User: How can a nanobody grip a site where greasy side chains sit among charged ones? The target is the thiosulfate sulfurtransferase GlpE from Pseudomonadota.

Target sequence: MNNPPMYKEIEAEAAAKLITDSRVTIVDIRDTDAYQAGHLESAIQLNDSTLSEFLDQTSRENTLLVYCYHGISSAGAASFFIDQGFDDVSHIVGGFQAWKDRDLPTT

Starting nanobody: EVQLVESGGGVVQPGGSLRLSCVASRIDVGEYTMAWYRQTPGNQRDWLATIFHYGMTAYADSVKGRFTVSRDNAKNTVYLQMNSLRPEDTALYYCRDFNRNYWGQGTLVTVSS

Computed backbone of the complex, before any changes:
């Protein structure tokens, strides 16, 4: 069954503009070492200890922006969040690598 | 052209264990977000467990502590270890690829005394 994806694919610069223009919950699904080495400002790292609580506490009407290293696993994660009831989910094409390649801000 | 093939279903007594397998072709399960669902007659598929690229897992409350999702990248296979099985776990179990939204054909698990 070929359904169109319900999440949005956006480039790193468009993601930066989205963050500036709106309230966005930013989700980093990379491992802890990667997150600590550099991440998008205000990004919430999801891992085994935080994911259940995140799902319980986060309004399904929140705009989510999900990213990983290279944009592959974040597409699957975005699809997962749509399945969990989030209405507005985007992921960054090319992931954190693309973000860094464009010299966008990290913390 | 992606195919997901579940196996390992069968008949088991309450309290027993089964391990389900989902063998994938044309994708690398180690790079994809994979999940298990189940379906009883007359109902929609219920999400059970997800395993993400970096090994993070999520579970539905109904199976937390009893079911474990894992994978073996060398065999391109995702597993669902089911312990402490109950009659209400009787269902057709499906593997799902969230990246391309493909489903397997399902494997039947029957828990009865």
């Amino acid at each position: 069954m070929n359904n169109p994806p319900m999440y949005k694919e956006i480039e790193a610069e468009a993601a930066a503009k989205l963050i500036t223009d709106s309230r966005v919950t930013i989700v980093d699904i990379r491992d802890t070492d990667a997150y600590q080495a550099g991440h998008l400002e205000s990004a919430i790292q999801l891992n085994d200890s935080t994911l259940s609580e995140f799902l319980d506490q986060t309004s399904r009407e929140n705009t989510l922006l999900v990213y990983c290293y290279h944009g592959i696993s974040s597409a699957g994660a975005a699809s997962f969040f749509i399945d969990q009831g989030f209405d507005d989910v985007s992921h960054i094409v090319g992931g954190f690598q693309a973000w860094k390649d464009r010299d966008l801000p990290t913390t | 052209e992606v195919q997901l093939v579940e196996s390992g279903g069968g008949v088991v007594q309450p309290g027993g264990s089964l391990r389900l397998s989902c063998v994938a072709s044309r994708i690398d399960v180690g790079e994809y977000t994979m999940a298990w669902y189940r379906q009883t007659p007359g109902n929609q598929r219920d999400w059970l467990a997800t395993i993400f690229h970096y090994g993070m897992t999520a579970y539905a409350d109904s199976v937390k502590g009893r079911f474990t999702v894992s994978r073996d990248n060398a065999k391109n296979t995702v597993y669902l270890q089911m312990n402490s099985l109950r009659p209400e776990d009787t269902a057709l179990y499906y593997c799902r690829d969230f990246n391309r939204n493909y489903w397997g054909q399902g494997t039947l698990v029957t828990v009865s005394s």

Advisor: It has to cover helical surface around the target's Leu51, Gly76 and Phe80 while accommodating Arg30, Asp31, Asp48 and Asp83. All structures and binding changes here are computed, and none is confirmed by measurement. Numbering is sequential along each chain, with no antibody scheme.

User: What does p.Asn99Tyr do in CDR3?

Advisor: It is predicted to weaken binding greatly. Asn99 hydrogen-bonds to the backbone of the target's Ile72, while the mutant has no reliable pose. The ring may be too bulky.

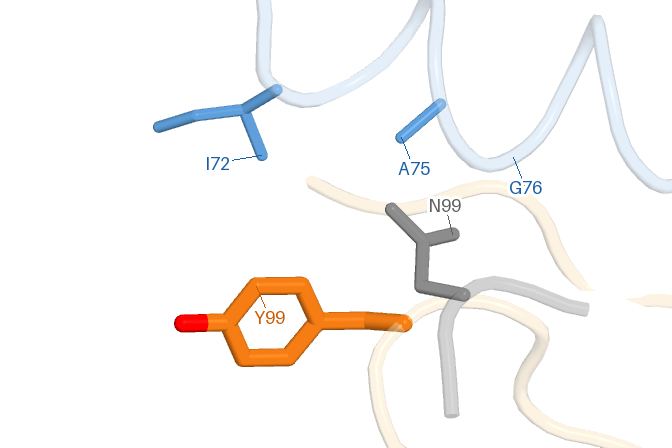
The p.Asn99Tyr site with target Ile72, Ala75 and Gly76; close-ups show old side chains gray, new ones orange and target residues blue. Only one of the repeated predictions is pictured each time, with dashes for its possible hydrogen bonds; the text counts only contacts that most of the models share.

User: And p.Tyr54Arg with p.Met56Val, in CDR2?

Advisor: Predicted binding is about unchanged. Position 54 trades the target's Ile29, Arg30 and Tyr69 for a salt bridge with Asp31. Val56 keeps the target's Asn47 and Leu51 but loses Leu46 and Asp48. Gains and losses may cancel.

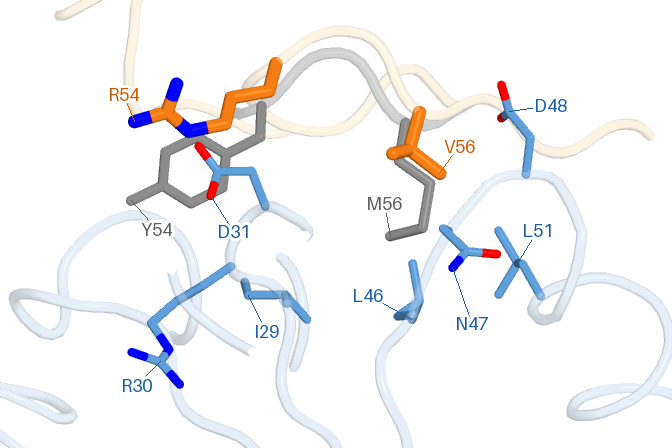
Substitutions p.Tyr54Arg and p.Met56Val by target Ile29, Arg30, Asp31, Asn47 and Leu51.

User: What about p.Phe52Trp in CDR2?

Advisor: The modelled interface deteriorates sharply. Phe52 nestles against the target's Leu51, Ala77 and Phe80. Tryptophan yields no dependable pose, suggesting limited room.

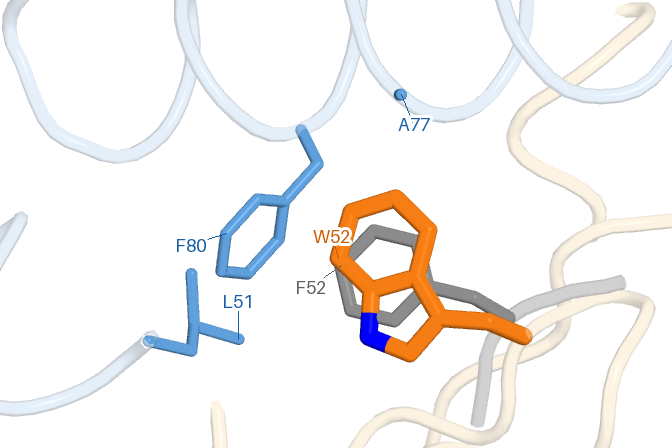
The p.Phe52Trp site with target Leu51, Ala77 and Phe80.

User: How does p.Phe98Val fare in CDR3?

Advisor: It comes out far behind in the prediction. Phe98 covers the target's Gly76, Ser79, Phe80 and Asp83, and its backbone bonds to Ser79. The mutant cannot be placed confidently; short, branched valine may not span that patch.

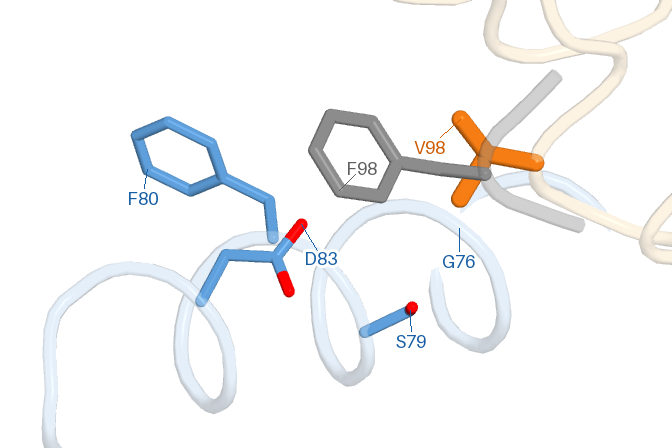
The p.Phe98Val site with target Gly76, Ser79, Phe80 and Asp83.

User: And p.Met56Leu with p.Phe98His?

Advisor: The prediction hardly moves. Both new side chains keep their predecessors' partners. His98 adds a hydrogen bond to the target's Ser79, while binder Thr57 loses its backbone bond to the target's Asp48.

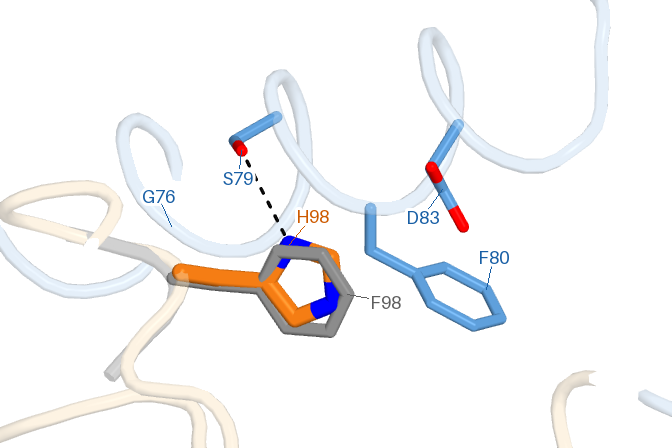
The p.Phe98His site with target Gly76, Ser79, Phe80 and Asp83.

User: What does p.Tyr54Leu do?

Advisor: It is predicted to strengthen binding, and this mutant becomes the parent. Leucine keeps the target's Arg30, gives up Ile29 and Tyr69, and reaches Asp31. A compact aliphatic group may fit this loop better than a ring.

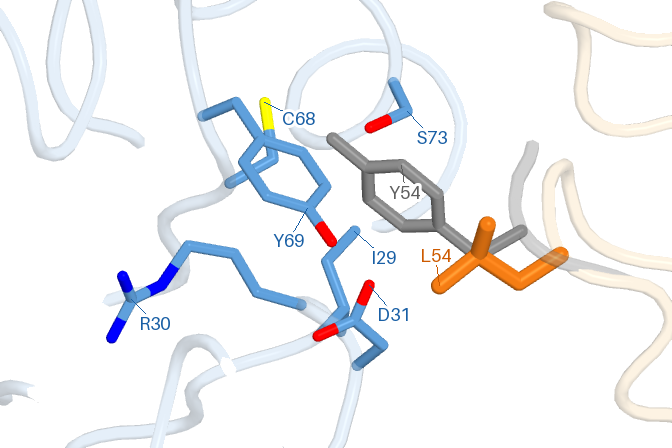
Substitution p.Tyr54Leu by target Ile29, Arg30, Asp31 and Tyr69.

User: And p.Phe98Tyr on that parent?

Advisor: Predicted binding stays about level. Tyrosine covers the same target residues, although the backbone bond to Ser79 disappears. The hydroxyl brings no evident benefit.

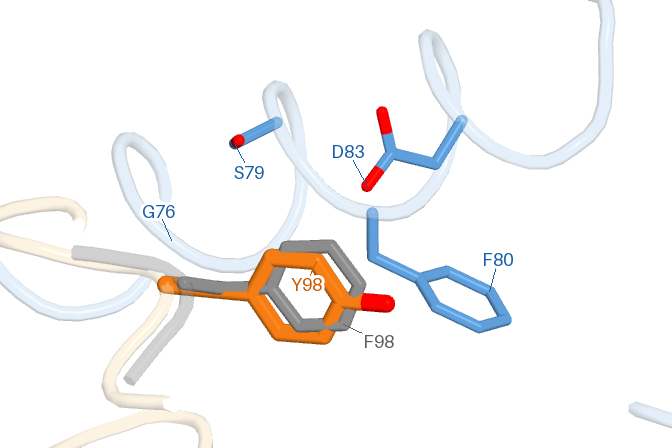
The p.Phe98Tyr site with target Gly76, Ser79, Phe80 and Asp83.

User: What about p.Leu54Phe?

Advisor: Predicted binding is much weaker. The ring touches the target's Ile29 and Arg30 but leaves Asp31. That fits a preference for leucine's shape, though the contacts do not explain so large a drop.

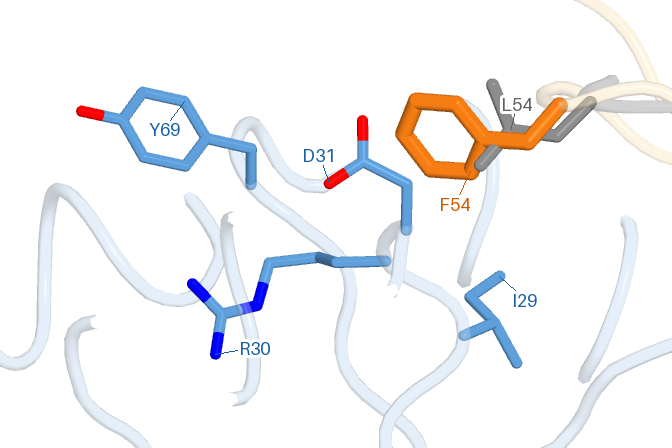
Substitution p.Leu54Phe by target Ile29, Arg30 and Asp31.

User: And p.Leu54Gly?

Advisor: This mutant comes out behind in the prediction. Packing against the target's Arg30 and Asp31 vanishes, as does binder His53's hydrogen bond to the target's Ser73. Leucine's side chain therefore seems to contribute useful contact.

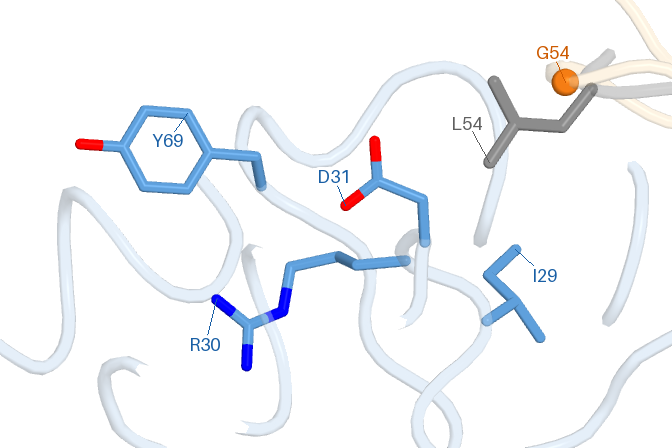
The p.Leu54Gly site with target Arg30 and Asp31.

User: How about p.Gly55Ala in CDR2 with p.Phe98Leu?

Advisor: The modelled interface is about as good as the parent's. Position 55 still only grazes the target's Asp48. Leu98 loses the target's Asp83 but retains Gly76, Ser79 and Phe80, and binder Ala58 gains Phe80. In this pairing, a ring at 98 appears dispensable.

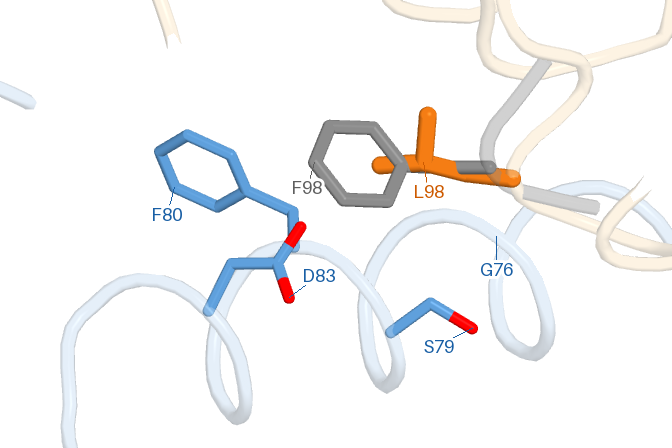
The p.Phe98Leu site with target Gly76, Ser79, Phe80 and Asp83.

User: What does p.Thr57Leu do in CDR2?

Advisor: It is predicted to weaken binding. The backbone bond to the target's Asp48 survives, but binder Met56 loses Asp48 and binder His53 loses its bond to the target's Ser73. Replacing a small polar group may shift the loop.

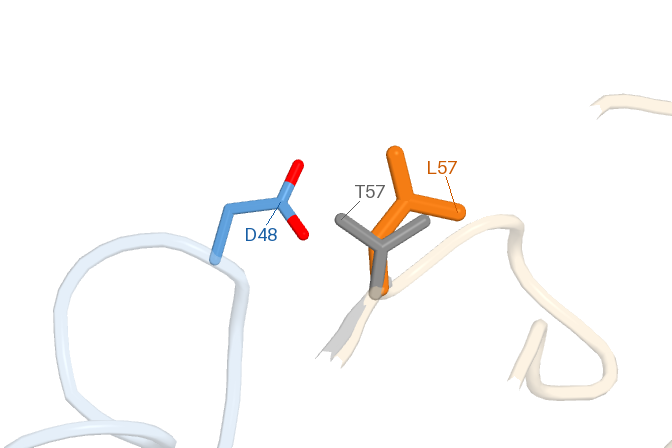
Substitution p.Thr57Leu by target Asp48.

User: And p.Thr33Arg in CDR1 with p.His53Phe in CDR2?

Advisor: Predicted binding falls steeply. In the parent, Thr33 rests on the target's Gly76, while His53 touches Ile29 and hydrogen-bonds to Ser73. No trustworthy pose emerges for the mutant. Crowding by arginine or phenylalanine's inability to form that bond could be responsible.

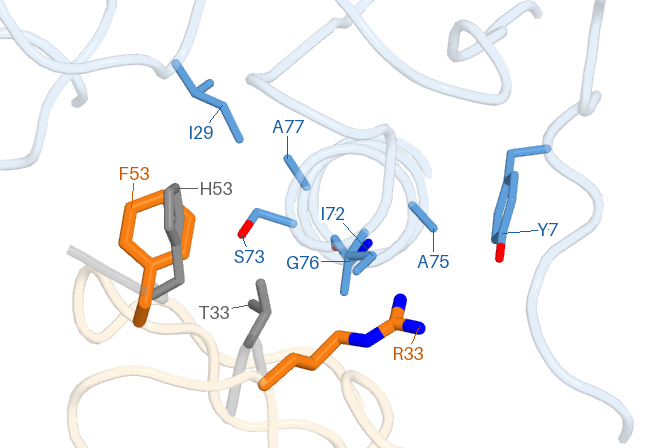
Substitutions p.Thr33Arg and p.His53Phe by target Ile29, Ser73 and Gly76.

User: What about p.Phe98Trp?

Advisor: The modelled interface deteriorates badly, leaving the pose uncertain. The space Phe98 fills over the target's Gly76 and Phe80 may suit a single ring but not a fused pair.

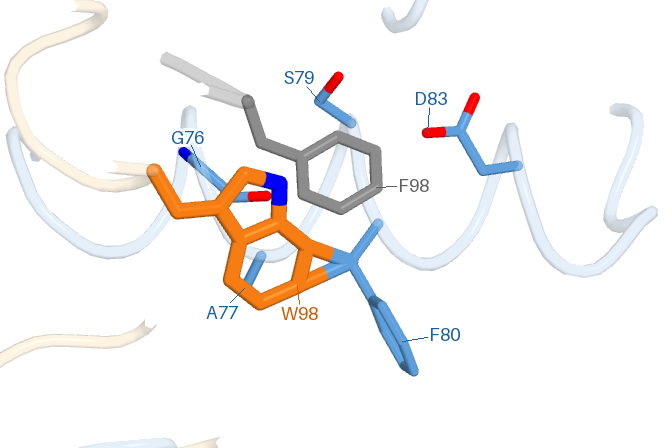
The p.Phe98Trp site with target Gly76, Ser79, Phe80 and Asp83.

User: And framework-adjacent p.Thr50Val in CDR2, with p.Asn99His?

Advisor: They come out roughly even in the prediction. Val50, similar in shape to threonine, still meets the target's Phe80. His99 loses the target's Ile72 and Gly76, and binder Phe98 loses its backbone bond. A new salt bridge from binder Lys64 to the target's Asp56 may compensate, though binder Asp61 brings a like charge nearby.

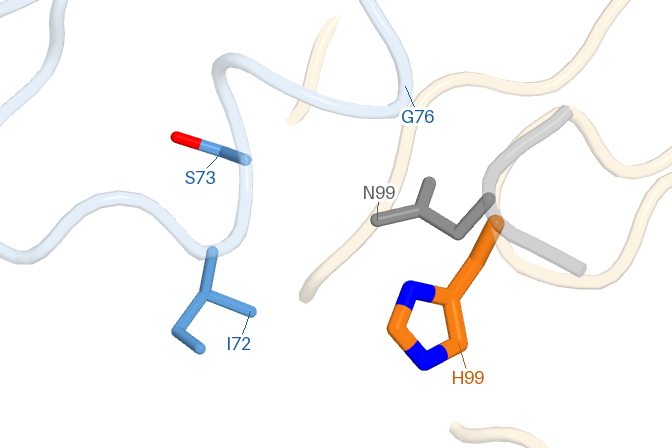
The p.Asn99His site with target Ile72, Ser73 and Gly76.

User: What does p.Gly55Asp do?

Advisor: Predicted binding is stronger, so this becomes the parent. Like glycine, aspartate merely brushes the target's Asp48. Binder His53 loses its bond to the target's Ser73, and binder Met56 loses Asp48, so the contacts do not explain the gain.

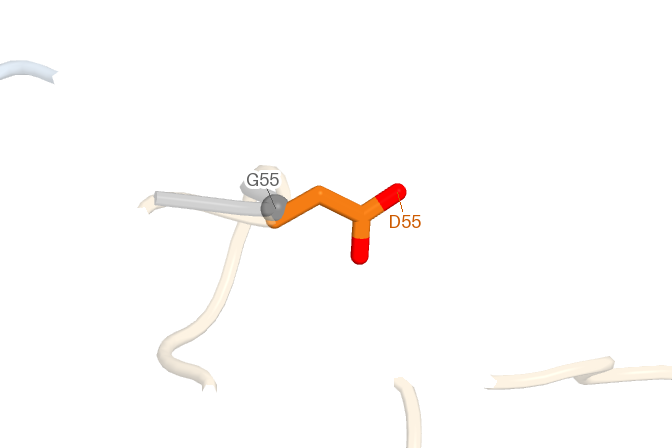
The p.Gly55Asp site, with no target residue close enough to draw.

User: How about p.Tyr32His in CDR1 with p.Phe52Leu?

Advisor: The modelled interface improves, and both substitutions are carried forward. Position 32 still only skims the target's Ile72. Leu52 keeps the target's Leu51 and Phe80 but releases Ala77. Binder Met56 exchanges the target's Leu51 for Ile29 and Asp48, and binder Thr57 gains a hydrogen bond to Asp48. The smaller leucine may let CDR2 settle, but neither substitution can be credited alone.

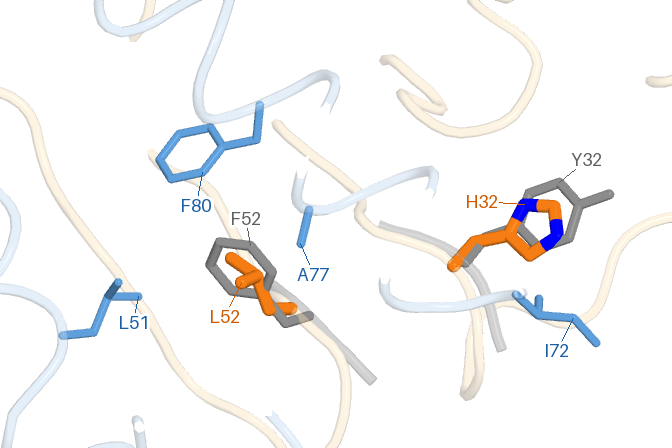
Substitutions p.Tyr32His and p.Phe52Leu by target Leu51, Ile72, Ala77 and Phe80.

User: And p.His53Arg with p.Arg96Pro in CDR3?

Advisor: Predicted binding is far weaker, with no convincing pose. In the parent, His53 lies against the target's Tyr69 and Ser73, and Arg96 forms a salt bridge with Asp83. Proline cannot make that bridge and constrains the backbone, while arginine may crowd position 53. Either could matter.

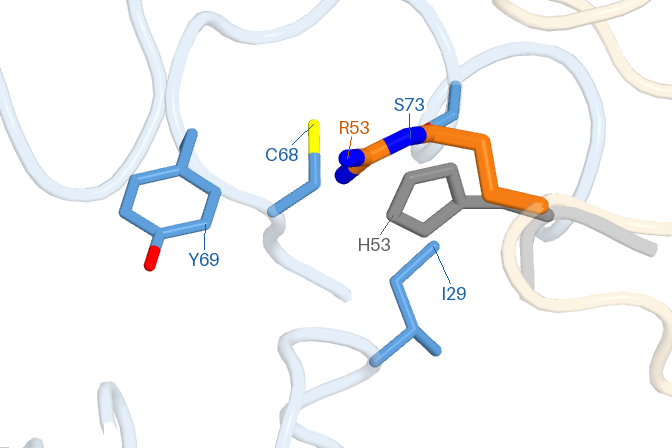
The p.His53Arg site with target Ile29, Cys68, Tyr69 and Ser73.

User: What about p.Phe98Arg?

Advisor: It comes out behind in the prediction. Arg98 adds hydrogen bonds to the target's Ser79 and a salt bridge to Asp83, but abandons Gly76 and Phe80. Binder Arg96 loses its own bridge to Asp83, and binder Trp47 loses Phe80. The new charge seems to displace an existing pairing while sacrificing nonpolar cover.

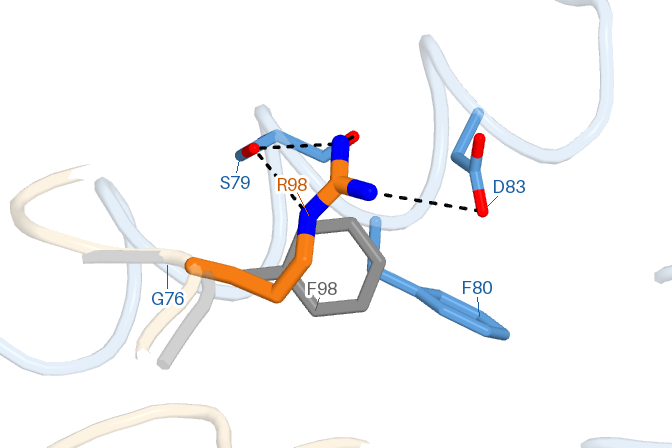
Substitution p.Phe98Arg by target Gly76, Ser79, Phe80 and Asp83.

User: Which design is best overall?

Advisor: The one carrying p.Tyr32His, p.Phe52Leu, p.Tyr54Leu and p.Gly55Asp. It has a confidently modelled interface and is predicted to bind far better than the start.

Final nanobody: EVQLVESGGGVVQPGGSLRLSCVASRIDVGEHTMAWYRQTPGNQRDWLATILHLDMTAYADSVKGRFTVSRDNAKNTVYLQMNSLRPEDTALYYCRDFNRNYWGQGTLVTVSS

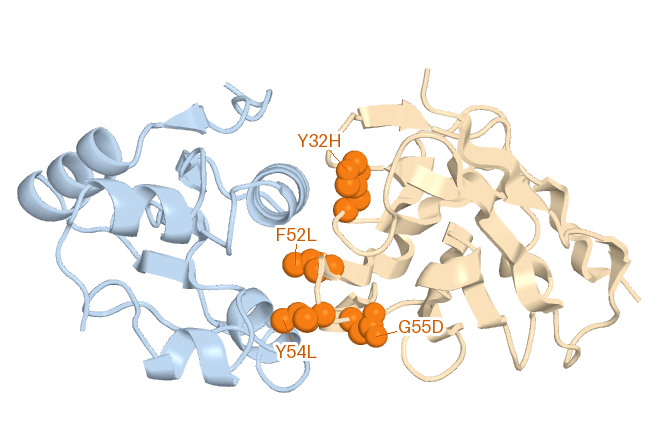
The final complex, with the target pale blue, the binder pale orange and side chains that differ from the start as orange spheres.

User: What does this target want from a binder?

Advisor: The predictions favor covering the target's Phe80 with binder Trp47, Thr50, Leu52 and Phe98, while binder Tyr37 and Arg96 supply a hydrogen bond and a salt bridge to its Asp83. Position 98 accepts phenylalanine or tyrosine and, in paired substitutions, histidine or leucine.

In CDR2, they favor leucine at 54 against the target's Arg30 and Asp31, and small, polar Thr57 beside its Asp48, with binder Met56 lying along that loop. Aspartate at 55 is favored for unclear reasons. Binder Thr33 and His53 are worth keeping, though they are replaced only in pairs.

The predictions disfavor tryptophan at 52 or 98, valine or arginine at 98, tyrosine at 99, phenylalanine or glycine at 54, and leucine at 57. Throughout, fit appears to matter more than added bulk or extra polar bonds.